# Redesigning a nanobody against the easA carrier domain

The target was the carrier domain of the nonribosomal peptide synthetase easA from Emericella nidulans.

Target sequence: TNNEVVEKDIREICAEVLRRPVGKIKLDKSFIAQGGDSLLAIKLMARCGEAGYTITINDMLQATSIRELCQSVKLAE

Starting nanobody, numbered sequentially rather than by an antibody scheme: EVQLVESGGGLVQTGDSLRLSCAASGSSSSFDSVAWFRQAPGKQRELVARVRRSGSIIYADFAKVRFTISRDTAKQTVYLQMSSLRPEDTAVYYCAVFRRNAAYWGQGTQVTVSS

This is the structural model for those sequences.
């Protein structure tokens, strides 16, 4: 259940960064596969930080999907 | 520096309602998001609801029918209206505000729901 709400939150942030409707963001695809690039990845990290989520560049490069990326997210302390 | 004060917790019966309040003071800067979390004994702290600066709201699945997050920007206060409370809602409820990777947490307010 915690993972599900994190997925919803991150999906919305991805949509904002990619400038797409949230319904067009697929959880089973990576950020890069959906139009992200290195500059947008840095923006995604920053926006996630504003929501209290910590994500690293390595996490983003290694994740094969948004769902997988969400598994590596940590809550800011 | 930011200070958060939660209030409104207490002991209630199954089926009751409670309204939690979180008042923020200190910094005049707006926050990127404001959220309620809860933590039951022996469990991880879990998100209940978040409202972001954009106005978008996210609820945990257990909360999305029974709980409502709202805010009064003039009073810098955020609320959690809880209805149809169940024993499994028993937890310490925390208000949190976020900026970038910084988090500010209140001390929490206990909610106990008896059978």
């Amino acid at each position: 259940t915690n993972n599900e709400v994190v997925e919803k939150d991150i999906r919305e942030i991805c949509a904002e960064v990619l400038r797409r409707p949230v319904g067009k963001i697929k959880l089973d695809k990576s950020f890069i596969a959906q139009g992200g690039d290195s500059l947008l990845a840095i923006k995604l990290m920053a926006r996630c930080g504003e929501a209290g989520y910590t994500i690293t560049i390595n996490d983003m490069l290694q994740a094969t999907s948004i769902r997988e990326l969400c598994q590596s997210v940590k809550l800011a302390e | 520096e930011v200070q958060l004060v939660e209030s409104g917790g207490g002991l209630v019966q199954t089926g009751d309602s409670l309204r939690l309040s979180c008042a923020a003071s200190g910094s005049s800067s707006s926050f990127d998001s404001v959220a309620w979390f809860r933590q039951a004994p022996g469990k991880q702290r879990e998100l209940v609801a978040r409202v972001r600066r954009s106005g978008s709201i996210i609820y945990a699945d257990f909360a999305k029918v029974r709980f409502t997050i709202s805010r009064d920007t003039a009073k810098q206060t955020v609320y959690l209206q809880m209805s149809s409370l169940r024993p499994e809602d028993t937890a310490v409820y925390y208000c949190a505000v976020f900026r970038r990777n910084a988090a500010y947490w209140g001390q929490g307010t206990q909610v106990t729901v008896s059978s």

Every structure and binding outcome here came from computation, and none was measured.

## I58V

The interface after I58V was predicted to be less stable than that of the starting nanobody, the first incumbent. The replacement trimmed a methyl group from a CDR2 side chain. Neither version had a reliable placement on the target, so no contact could explain the loss, and I58 stayed.

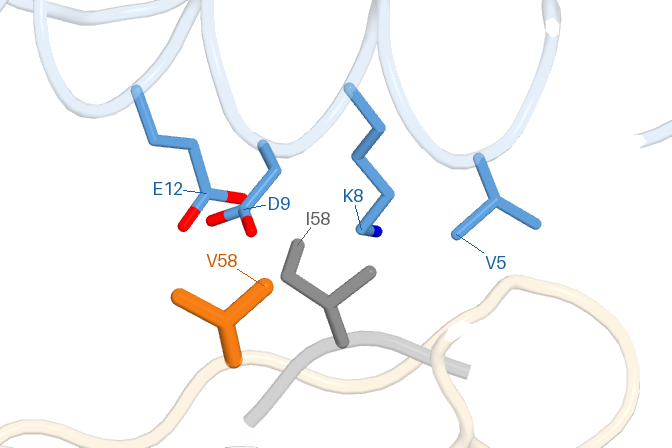
I58V beside target V5, K8, D9 and E12, with the old side chain in gray, the new one in orange and target residues in blue. These views use one predicted model apiece and draw its polar contacts as dashes; the text goes by what most predictions agree on, which may be fewer bonds.

## R50W

Introducing R50W lowered predicted binding. In CDR2, a flexible, positively charged arginine gave way to a bulky, neutral tryptophan. The lost charge may have mattered, but neither model was certain enough to show how. The mutant was dropped.

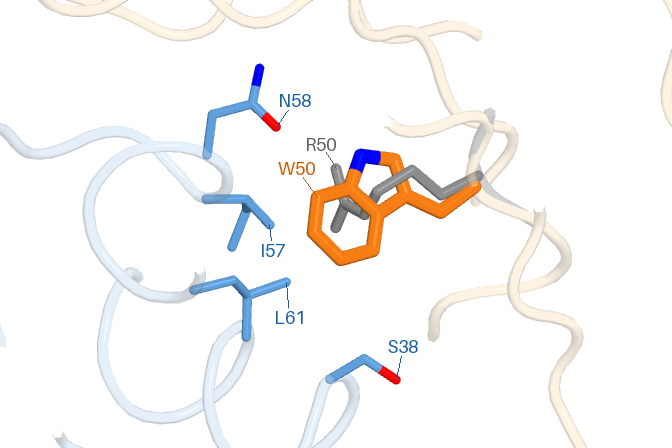
R50W with target S38, I57, N58 and L61, the old binder overlaid on the new pose.

## R50Y and N101L

The binder bearing R50Y and N101L underperformed the incumbent in the prediction. Tyrosine removed the same CDR2 charge, while leucine made a polar CDR3 position hydrophobic. With the replacements made together and no trustworthy pose, the cost could not be assigned to either. Neither was kept.

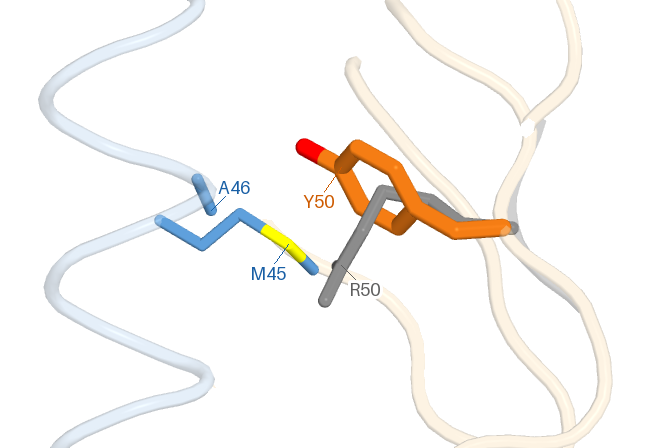
R50Y with target M45 and A46, the old binder overlaid on the new pose.

## S33D and N101S

Here is what S33D and N101S did to this binder: they lowered its computed affinity. The first put a negative charge in CDR1, and the second shortened a polar side chain in CDR3. The binder's placement remained uncertain, leaving the decline unexplained, and both were discarded.

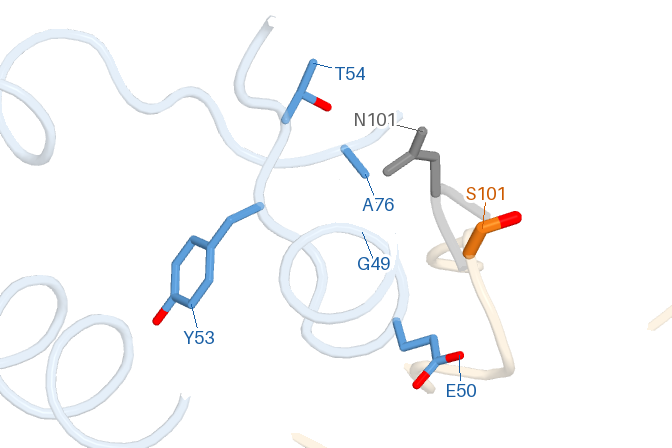
N101S with target G49, E50, Y53, T54 and A76.

## S56K

The binder bearing S56K was expected to stick to the target about as well as the incumbent. This mutant did have a defined pose, in which the new CDR2 lysine formed salt bridges with target E12 and E16. A positive side chain suited those acidic helix residues, yet the pairing brought no clear overall gain, so S56 stayed.

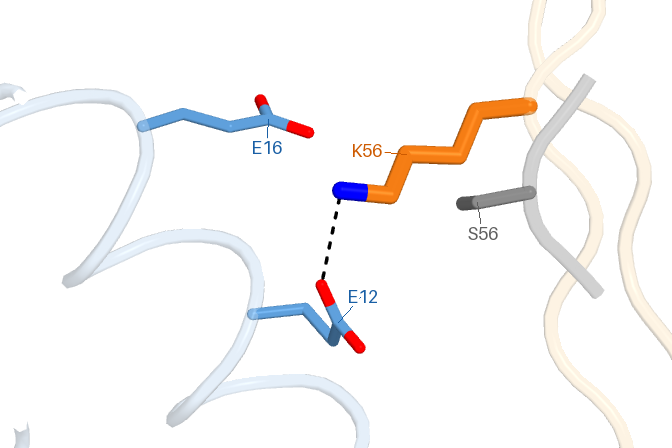
S56K with target E12 and E16.

## F98H and R100P

Set against the incumbent, the mutant with F98H and R100P was judged worse in predicted binding. Within CDR3, histidine replaced a hydrophobic ring with a more polar one, while proline removed a positive charge and restricted the backbone. Either could have hurt, but there were no dependable contacts to tell them apart. Both were dropped.

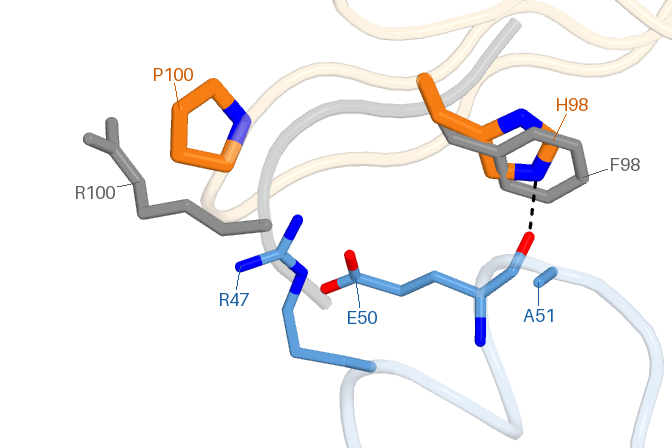
F98H and R100P with target R47, E50 and A51, the old binder overlaid on the new pose.

## I58N and N101S

After I58N and N101S, the modelled interface was plausibly less stable. Asparagine made a hydrophobic CDR2 position polar, and serine again shortened the CDR3 side chain. N101S had now appeared in two losing pairs but never alone, so its own effect was unknown. The uncertain pose offered no explanation, and the incumbent stood.

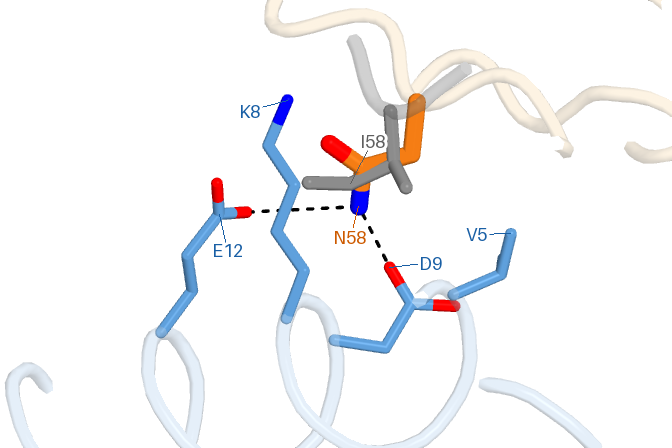
I58N with target V5, K8, D9 and E12.

## Y59E

Introducing Y59E left predicted binding about where it had been. Exchanging an aromatic ring for an acidic side chain was a substantial chemical change in CDR2, which hinted that the starting design depended little on this tyrosine. Neither version docked convincingly, and Y59 was retained.

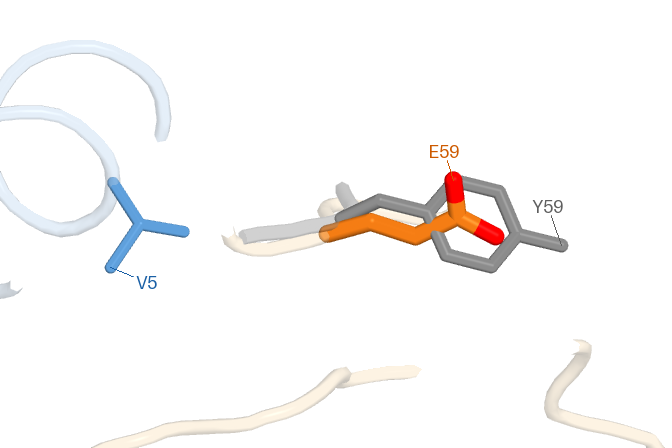
Y59E with target V5.

## R99S

The binder bearing R99S outperformed the incumbent in predicted binding. Unlike the starting design, it settled into a well-defined pose, although the new CDR3 serine only grazed target G49 and E50.

Such light contact seemed too little to explain the gain. More plausibly, the long, charged arginine had interfered with docking or with the shape of the loop, and a small residue relieved the problem. R99S was carried forward as the new incumbent.

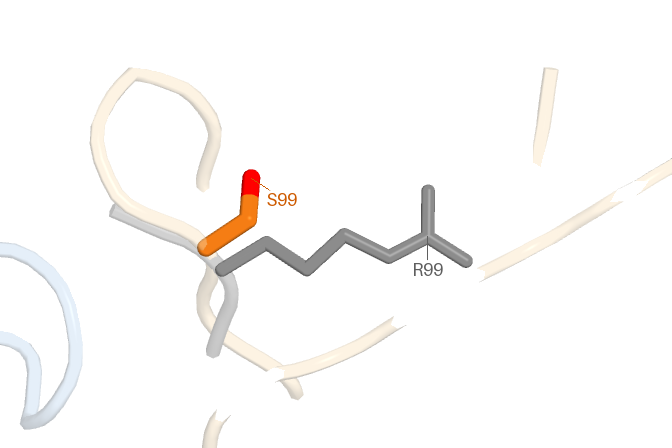
R99S, with no target residue near enough to be drawn.

## R50Y

Here is what R50Y did to the R99S binder: it sharply lowered computed affinity. Binder R50 had formed a salt bridge with target D9 and rested against target A51. With tyrosine there, the pose became unreliable. A neutral ring could offer packing but could not replace the charge pairing, a likely reason for the loss. R50 stayed.

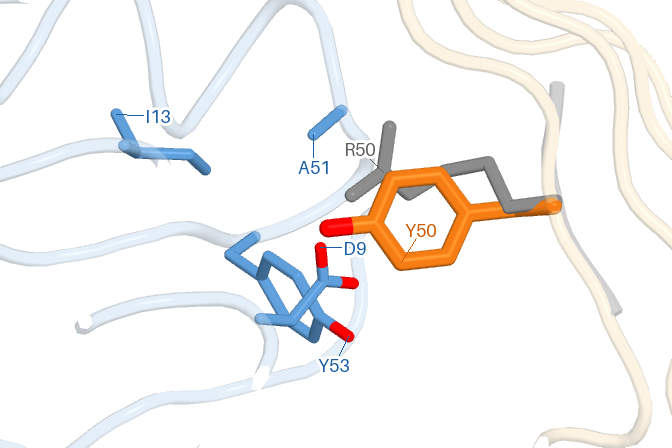
R50Y with target D9, I13, A51 and Y53, the mutant overlaid on the earlier design's pose.

## R52K and F98Y

The binder bearing R52K and F98Y was predicted to stick far worse than the incumbent. In CDR2, R52 had made a salt bridge with target E16, despite lying near the positive target R47. In CDR3, F98 had nestled against target A51, G52 and A76.

Both replacements were conservative, yet the mutant had no clear placement. Lysine may have lacked arginine's reach and hydrogen-bonding geometry, or tyrosine's hydroxyl may have fitted poorly among small, nonpolar residues. The pair was rejected without either effect being isolated.

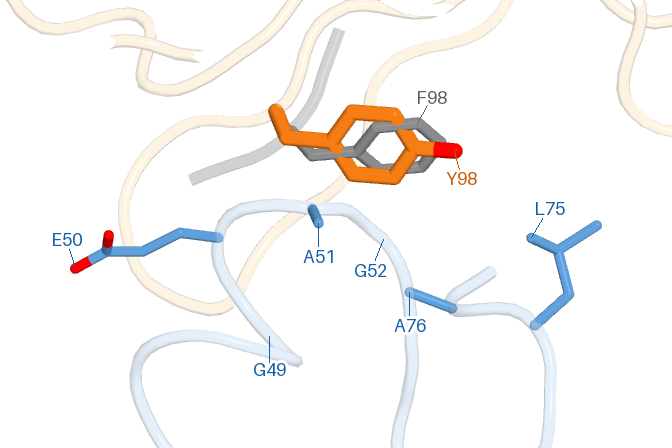
F98Y with target G49, E50, A51, G52, L75 and A76, the mutant overlaid on the earlier design's pose.

## I58V and Y59I

The interface after I58V and Y59I was predicted to be far less stable. Binder I58 had lain against target K8, D9 and E12, while binder Y59 only brushed target V5 and K8. Shrinking both left the pose uncertain. Reduced packing at position 58 would fit the earlier loss with I58V alone, though Y59I could also have contributed. Neither was kept.

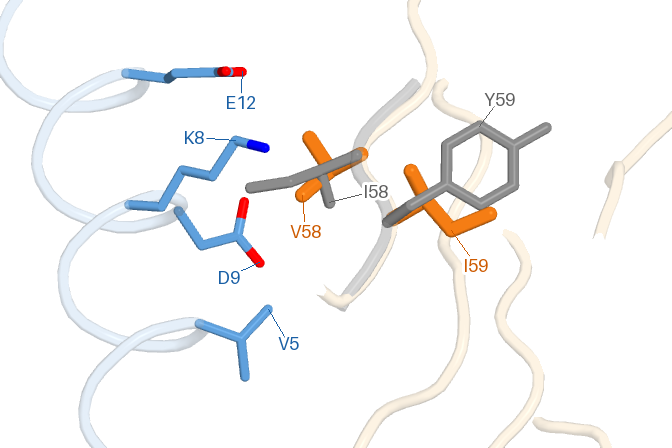
I58V and Y59I with target V5, K8, D9 and E12, the mutant overlaid on the earlier design's pose.

## S33T and I58L

Introducing S33T and I58L greatly raised predicted binding. In CDR1, threonine preserved serine's hydrogen bond to the backbone of target E50 and, with an extra methyl group, added packing against target A51. In CDR2, isoleucine had contacted target K8, D9 and E12, whereas the differently branched leucine sat against V5 and D9.

The nearby arginines changed partners too. Binder R50 gained a salt bridge with target E12 and gave up its contact with A51, while binder R52 gained a salt bridge with target D9. Small changes in shape may thus have seated the charged residues better. The credit could not be divided, and both replacements joined R99S in the incumbent.

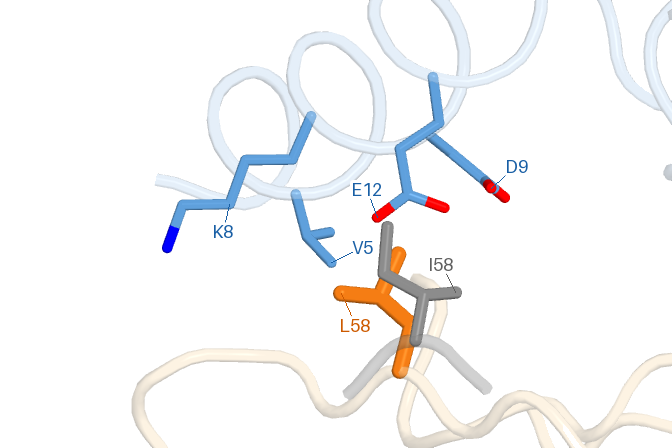
I58L with target V5, K8, D9 and E12.

## S28L

The binder bearing S28L beat the incumbent in predicted binding. Neither serine nor leucine at this CDR1 position made a consistent contact with the target, so the contacts did not explain the gain. An indirect effect on the loop's conformation was one possibility. S28L was carried forward.

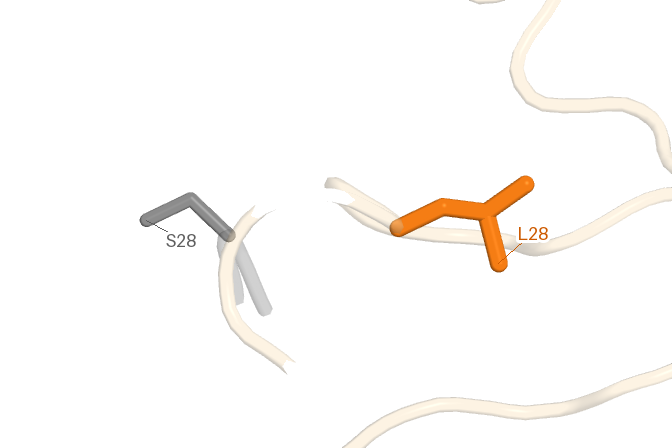
S28L, the old binder overlaid on the new pose, with no target residue near enough to be drawn.

## D32K

Here is what D32K did to this binder: it left computed affinity about unchanged. In CDR1, D32 had pressed against target E50, putting negative charges close together. Lysine kept the packing and formed a salt bridge instead. That looked favorable on paper, but perhaps surrounding water screened the charges enough to blunt the difference. D32 stayed.

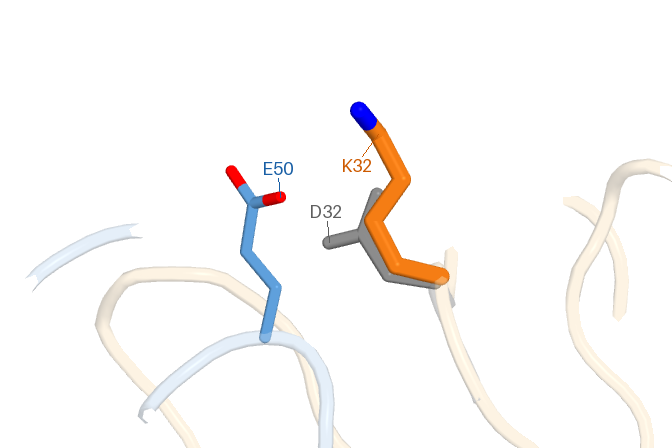
D32K with target E50.

## R50Y, revisited

With R50Y, the updated binder was expected to stick far worse than the incumbent. By now binder R50 had salt bridges with target D9 and E12, and tyrosine again left the model without a dependable pose. The intervening gains had not made this arginine dispensable, which supported a role as an electrostatic anchor. It was retained.

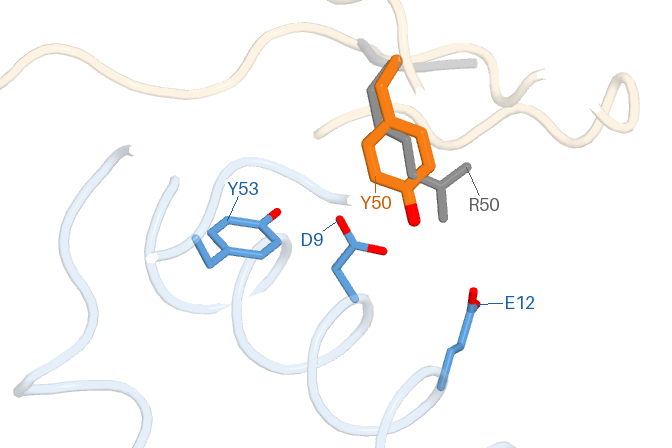
R50Y with target D9, E12 and Y53, the mutant overlaid on the earlier design's pose.

## D32H

Compared with the incumbent, the D32H mutant was judged roughly equivalent in predicted binding. Histidine kept the contact with target E50 without aspartate's like-charge pairing, and neighboring binder T33 picked up packing against target A51, a contact that came and went between models. Together with D32K, this suggested that charge at position 32 mattered little. The incumbent was unchanged.

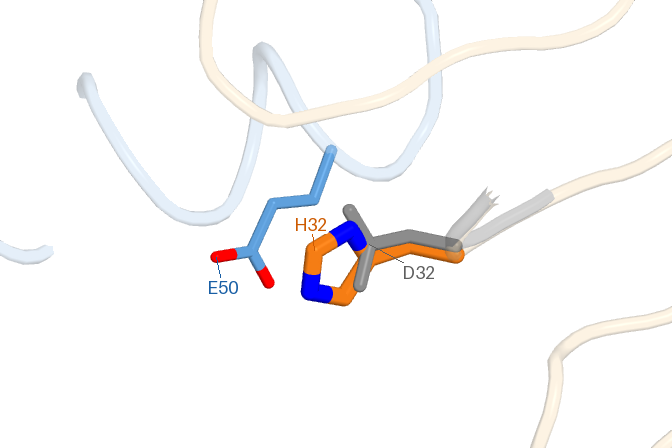
D32H with target E50.

## R50N and L58W

After R50N and L58W, the modelled interface was far less stable. Binder R50 had paired with target D9 and E12, and binder L58 had fitted against target V5, K8 and D9. The mutant could no longer be placed reliably. Losing the arginine's charge and length was a plausible cause, though tryptophan might also have crowded the target helix. Both replacements were discarded.

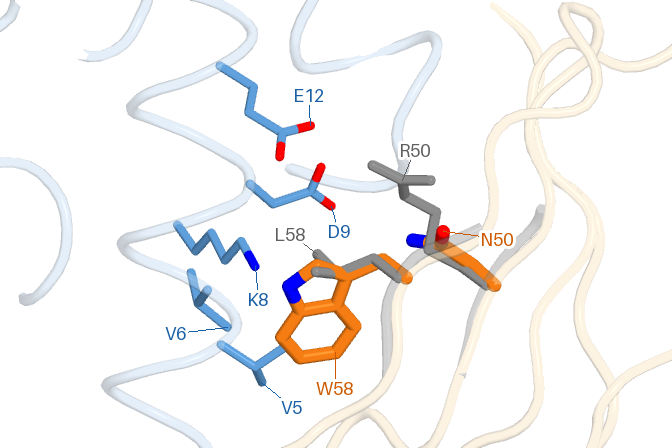
R50N and L58W with target V5, V6, K8, D9 and E12, the mutant overlaid on the earlier design's pose.

## The resulting nanobody

The best design carried S28L, S33T, I58L and R99S. It was predicted to bind far better than the start, with a confidently modelled interface.

Final sequence: EVQLVESGGGLVQTGDSLRLSCAASGSLSSFDTVAWFRQAPGKQRELVARVRRSGSILYADFAKVRFTISRDTAKQTVYLQMSSLRPEDTAVYYCAVFSRNAAYWGQGTQVTVSS

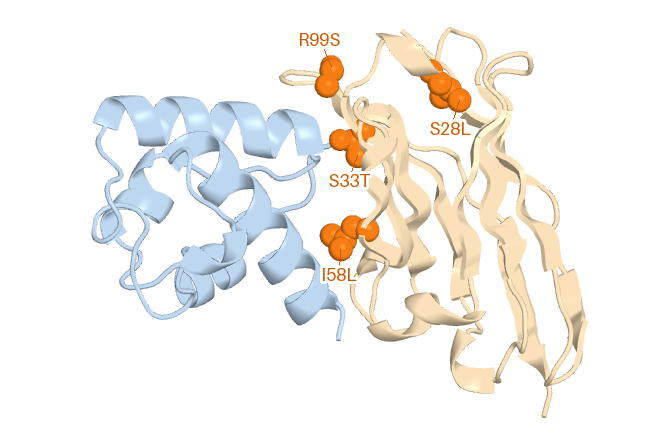
The whole final complex, with the target in pale blue, the binder in pale orange and side chains that differ from the start as orange spheres.

## What this target wants from a binder

The predictions favored arginines at binder positions 50 and 52, facing the target's acidic D9, E12 and E16. The evidence was strongest for R50, since every mutant lacking it fared worse. Beside them, a medium-sized hydrophobic residue, L58, lay against target V5, K8 and D9. It arrived together with T33, whose small polar side chain suited a spot beside the backbone of target E50.

In CDR3, the favored arrangement was a nonpolar ring at F98 against target A51, G52 and A76, a small serine at 99, and a positive R100 paired with target E50. Framework residues added packing that was never varied: binder F37, R45 and W105 against target L75, and binder L47 and A60 against target V5. Leucine was preferred to serine at binder position 28 without any steady contact.

The predictions argued against removing the charge at 50, shrinking 58 to valine or keeping arginine at 99. Changes at 52, 98 and 100 also looked risky, though they were tested only in pairs. Extra salt bridges from 32 or 56 brought no clear predicted benefit, so a new charge pair alone was not a reason to keep a replacement.